# Side-chain replacements in a minibinder against UPF0102 protein SAMN05661077_1857

The target was the bacterial UPF0102 protein SAMN05661077_1857.

Target sequence: MARTPAQRTGDAAEERALTHLRRQGGHRTVTRNFRAKGGEIDLITLEGEVLVFTEVRARADSGFGRPEETVGPRKQRRLIQAARAFLATHPEHAARFCRFDVVAVDGRDLRWIPDAFRLDATWS

Starting binder sequence: MSKKLSKEFIKIAVEFTIAKNELRGKVRRLLEADEDSEEKRKKYKETLKKVKEFAKELLKLLEKGDEKGLKKLFEEFKKLVEEFEKWEKQ

Every structure and outcome here was predicted by a model, and none was measured.

## Candidate 1: N21Q

Binder Asn21, in helix 1, lay against target Phe97 and Cys98 and hydrogen-bonded to the Cys98 backbone. The N21Q variant was predicted to perform worse than the starting design, which remained the working design. The model could not place it reliably. In this setting, the longer amide may have spoiled the backbone bond.

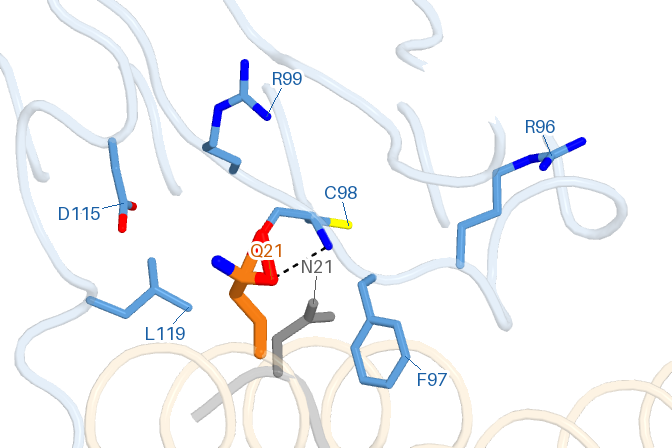
N21Q, with the old side chain gray and the new one orange, near target Phe97, Cys98 and Asp115 in blue. Here and below, any dashes link polar atoms that lie close in one sampled model; the text follows the consensus of the predictions, so the two can differ.

## Candidate 2: I10E, K20A, V51S, L59V

Binder Ile10, Val51 and Leu59 touched target Ala88, Phe97 and Ala95, respectively, while binder Lys20 hydrogen-bonded to the target backbone at Ala95 and Arg96. Predicted recognition was poorer than in the working design, with no dependable binding geometry. Losing either the lysine's bonds or nonpolar packing could have been responsible.

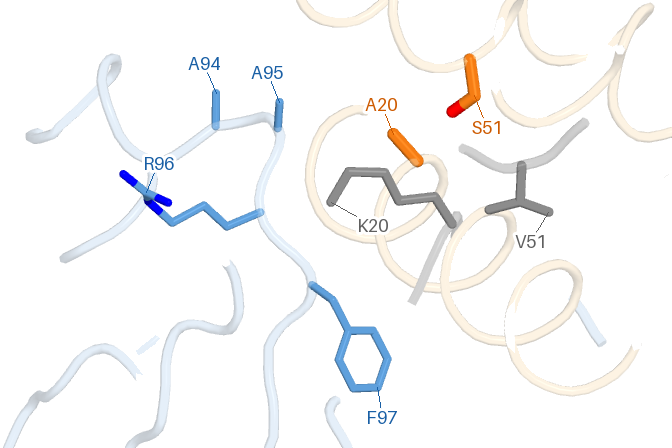
K20A and V51S beside target Ala94 through Phe97.

## Candidate 3: E22D, L58K

Binder Glu22 contacted target Asp120 and hydrogen-bonded to target Trp123, and binder Leu58 touched target Ala95. By the model's reckoning, this candidate bound more weakly than the working design. Its placement was too uncertain to implicate either the shorter acid or the added charge.

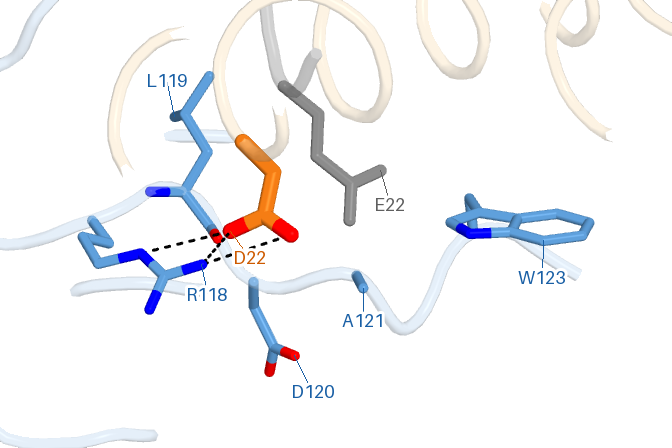
E22D near target Asp120 and Trp123.

## Candidate 4: L58Q

Binder Leu58, resting on target Ala95 from helix 2, was now replaced alone. L58Q gave a far better predicted binder and became the working design. Glutamine still touched Ala95. Target Leu119 now met binder Asn21 instead of Ile18, and binder Lys20 lost its bond to target Arg96. These small shifts did not readily explain so large a gain.

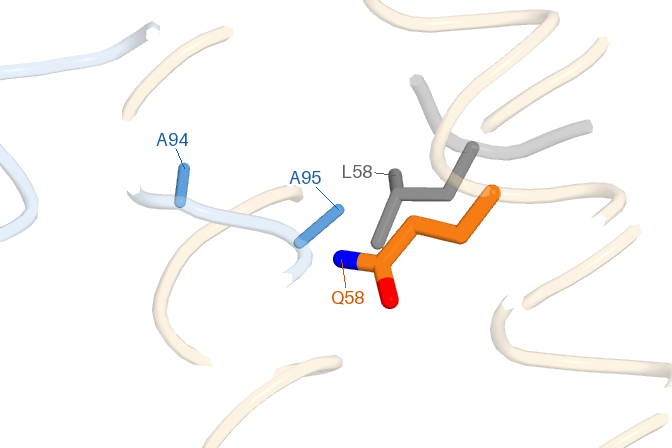
L58Q beside target Ala94 and Ala95.

## Candidate 5: L5K, A19S, K52T, L62Q

Binder Leu5, in a loop, touched target Pro91, and binder Leu62 covered target Ala94 and Ala95. Binder Ala19 and Lys52 made little or no contact. The variant performed far worse than the working design in prediction. Lys5 lost steady contact and Gln62 only grazed the alanines, suggesting that the leucines' nonpolar packing had mattered.

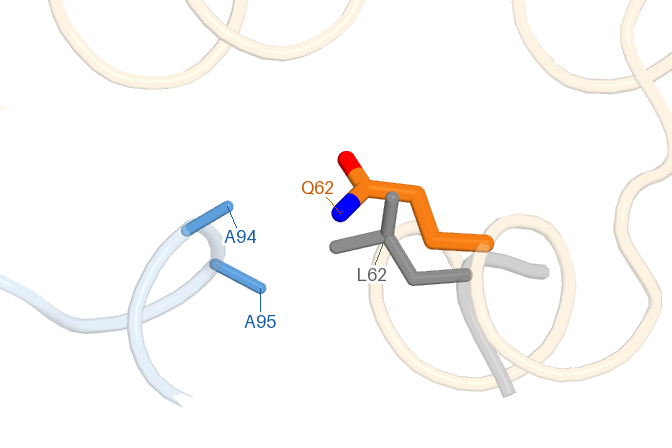
L62Q beside target Ala94 and Ala95.

## Candidate 6: R29L, V51L

Binder Arg29, in helix 1, lay against the like-charged target Arg118, and binder Val51, in helix 2, met target Phe97. Predicted recognition improved, and both replacements entered the working design. Leu29 only brushed Arg118, Leu51 stayed on Phe97, and binder Arg28 gained a salt bridge to target Asp115. Less repulsion or fuller packing on the ring may have helped, but neither replacement was tested alone.

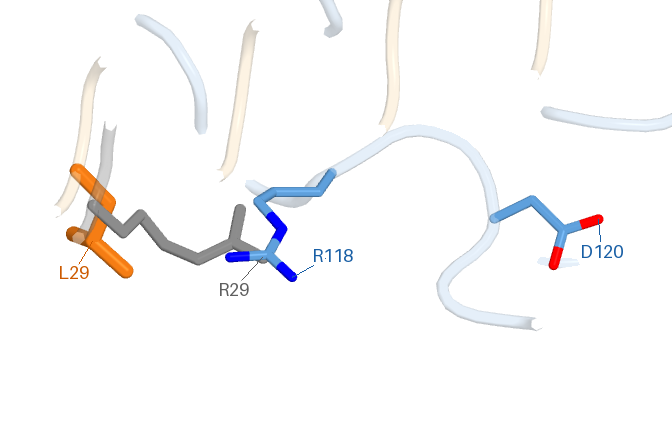
R29L near target Arg118 and Asp120.

## Candidate 7: M1I, T17L, N21Y, K26Y

Binder Thr17 and Asn21 hydrogen-bonded to the target backbone, the former at Ala94 and the latter at Arg96 and Cys98. Binder Met1 touched target Pro91, and binder Lys26 skimmed target Arg118. The model judged this candidate a far weaker binder than the working design and found no convincing placement. Leucine lacked threonine's hydroxyl, and tyrosine was probably too bulky for the asparagine's site.

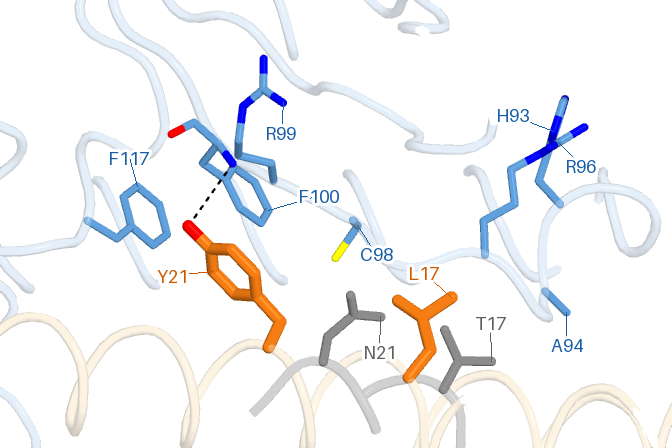
N21Y and T17L near target Ala94, Arg96 and Cys98.

## Candidate 8: E22F

Binder Glu22 hydrogen-bonded to target Trp123 but sat near the like charge of target Asp120. E22F gave a worse predicted binder than the working design. The ring contacted target Leu119, Asp120 and Trp123, which apparently did not repay the lost hydrogen bond here.

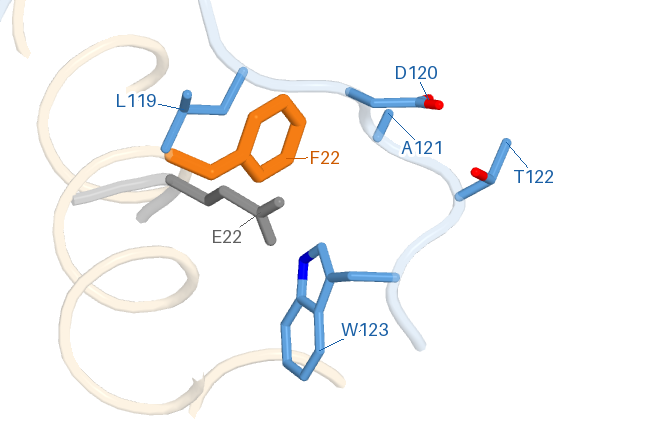
E22F near target Leu119, Asp120 and Trp123.

## Candidate 9: M1L, E15D, I18F, E22F

Binder Met1 touched target Pro91. In the binder's helix 1, Glu15 had no steady partner, Ile18 met target Arg84 and Leu119, and Glu22 met target Asp120 and Trp123. The variant was predicted to perform better and became the working design.

Phe18 reached across target Ile80, Ala83, Arg84, Leu87, Phe100 and Leu119, a largely hydrophobic patch suited to a broad ring. Asp15 formed a salt bridge with target Arg84, Leu1 added target Glu92, and Phe22 added target Ala121. Since E22F alone had been unfavorable, the gain probably depended on the other replacements.

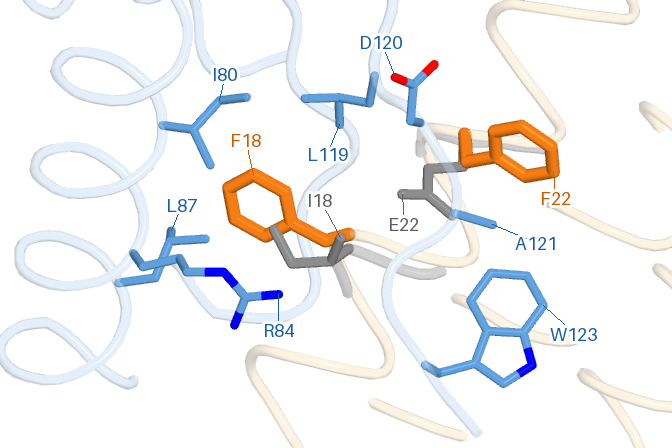
I18F and E22F near target Ile80, Arg84, Leu87, Leu119 and Trp123.

## Candidate 10: A19W, N21T

Binder Ala19 touched target Trp123, and binder Asn21 bonded to the backbone of target Cys98. Predicted recognition about equaled that of the working design, which was retained. Thr21 preserved the backbone bond, perhaps explaining the tolerance. Trp19 hardly reached target Trp123, which lost contact with binder Phe74 and Lys78 but gained binder Phe18.

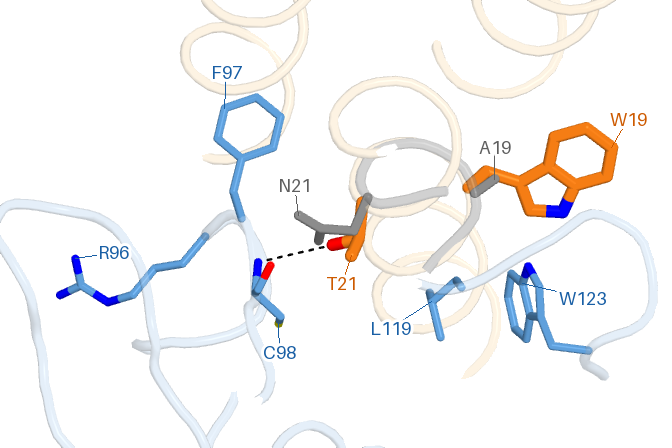
N21T and A19W near target Cys98, Leu119 and Trp123.

## Candidate 11: Q58M

Binder Gln58 rested on target Ala95. By the model's estimate, Q58M bound more weakly than the working design. Yet methionine also reached target Ala94, and binder Lys20 gained bonds to the target backbone, so the contacts did not explain the decline.

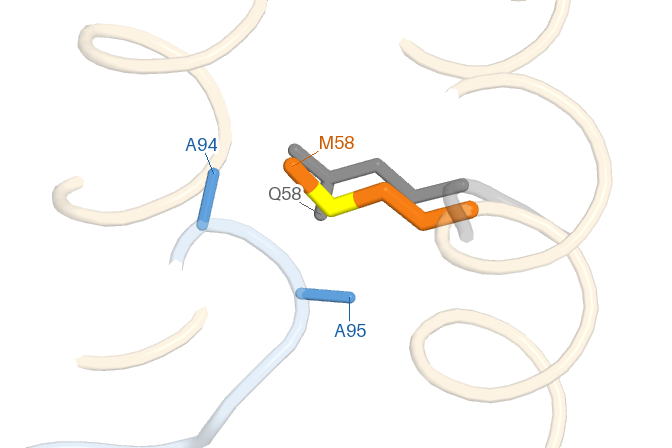
Q58M beside target Ala94 and Ala95.

## Candidate 12: I10K, D15K, L51A, V81L

Binder Asp15 paired with target Arg84, while binder Ile10, Leu51 and Val81 touched target Ala88, Phe97 and Trp123, respectively. The replacements gave a worse predicted binder than the working design. Ala51 and Leu81 kept their partners, but Lys10 scarcely met Ala88 and Lys15 lost the salt bridge. Reversing the charge opposite an arginine plausibly contributed.

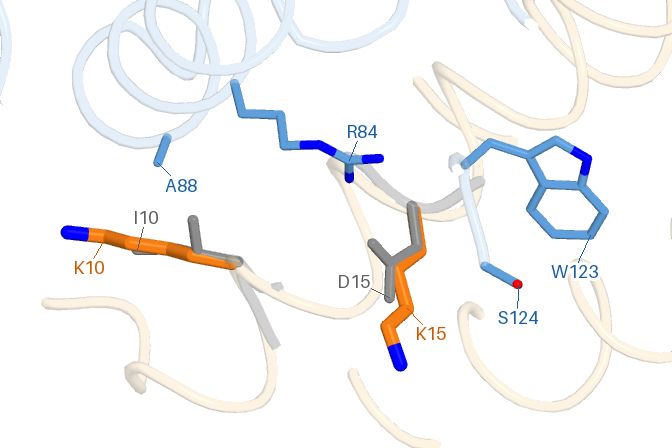
D15K and I10K with target Arg84, Ala88, Trp123 and Ser124.

## Candidate 13: K52E

Binder Lys52, in helix 2, only grazed target Phe97. K52E was predicted to perform on par with the working design and was not kept. Glutamate was equally peripheral, which probably explained why the charge mattered little.

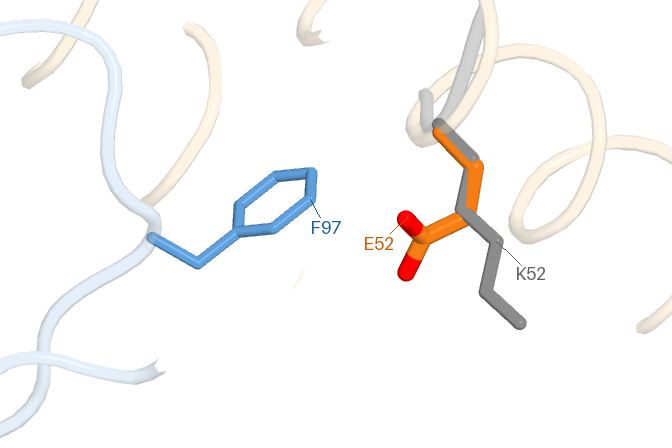
K52E near target Phe97.

## Candidate 14: F18V, L29E

Binder Phe18 covered the patch around target Leu87 and Phe100, while binder Leu29 brushed target Arg118. Predicted recognition was far poorer than in the working design. Val18 retained only target Arg84, and binder Val81 lost target Trp123. Glu29 formed a salt bridge with Arg118, but the lost packing apparently outweighed it.

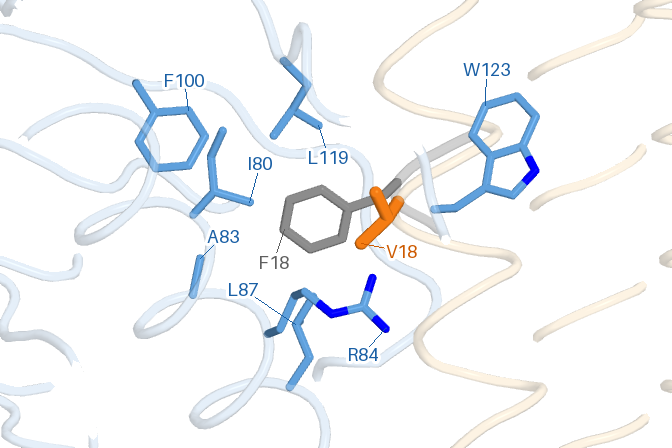
F18V near target Ile80, Arg84, Leu87, Phe100 and Leu119.

## Candidate 15: N21Q, L29R, Q58V, K60A

In the binder, Asn21 bonded to the backbone of target Cys98, Leu29 skimmed target Arg118, Gln58 touched target Ala95, and Lys60 had no steady partner. The model rated this candidate a stronger binder, and it became the working design.

Gln21 traded the backbone bond for one to target Asp115 and lay against target Cys98, Arg99 and Leu119. The restored Arg29 took over the Asp115 salt bridge from binder Arg28, despite nearby Arg118. Val58 stayed on Ala95. N21Q alone had been unfavorable in the starting design, so either its effect depended on its surroundings or the other replacements offset it.

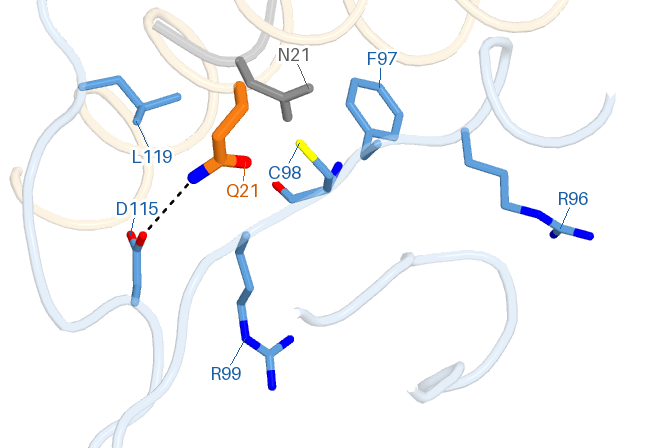
N21Q near target Cys98, Arg99, Asp115 and Leu119.

## Candidate 16: F18M, V27A, L51V, A55S

Binder Phe18 occupied the target's hydrophobic patch, binder Leu51 and Ala55 met target Phe97, and binder Val27 made no steady contact. The replacements gave a far worse predicted binder than the working design. Met18 lost target Ile80, Ala83 and Leu87, Ser55 only grazed Phe97, and binder Gln21 lost its bond to target Asp115. Removing the ring was again a likely cause, though it was never isolated.

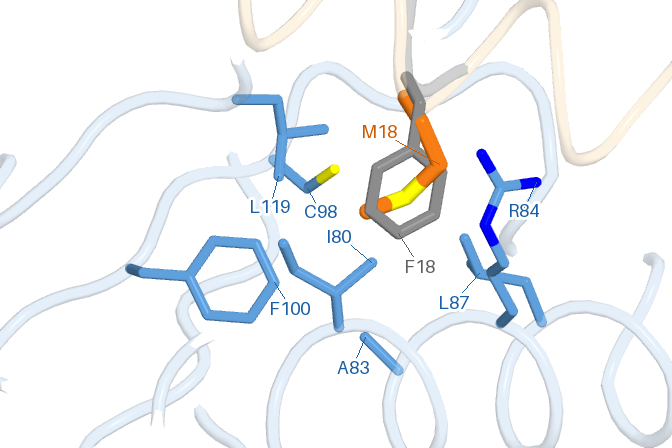
F18M near target Ile80, Ala83, Arg84, Leu87 and Phe100.

## The final design and what the predictions favored

Candidate 15 was the best overall, predicted to bind far better than the start. Relative to that sequence, it carried M1L, E15D, I18F, N21Q, E22F, V51L, L58V and K60A.

Final binder sequence: LSKKLSKEFIKIAVDFTFAKQFLRGKVRRLLEADEDSEEKRKKYKETLKKLKEFAKEVLALLEKGDEKGLKKLFEEFKKLVEEFEKWEKQ

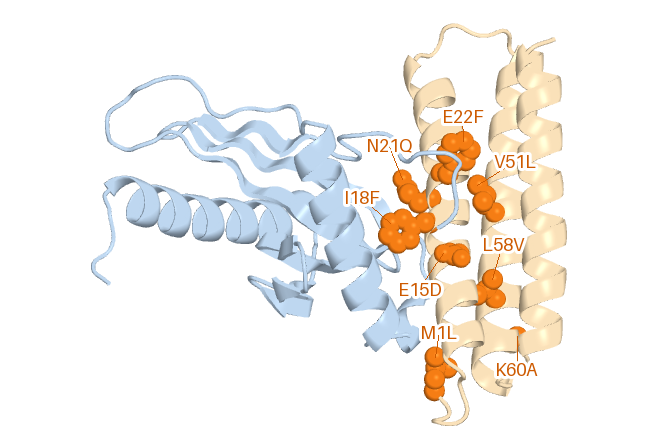
The final complex, with the target pale blue, the binder pale orange and side chains that differ from the start as orange spheres.

Along binder helix 1, the predictions favored an aromatic ring at position 18 for the patch around target Leu87 and Phe100, and an acid at 15 facing target Arg84. They also favored hydrogen-bond donors at 17, 20 and 21, directed at the target backbone from Ala94 to Cys98 or at target Asp115. Binder Gln21 and Phe22 succeeded only alongside other replacements, and both leucine and arginine at 29 appeared in improved designs.

Around this center, the favored design kept nonpolar binder residues at 1 and 5 for target Pro91, 10 for target Ala88, 51 and 55 for target Phe97, and 59 and 62 for target Ala95, while helix 3 met target Trp123. At binder position 58, glutamine outperformed leucine and methionine, and valine served in combination.

The predictions disfavored shrinking binder Phe18, putting bulky residues at 17 and 21, reversing the charge at 15, and making 5, 10 or 62 polar. These lessons came from grouped replacements, so each position's share remained an inference.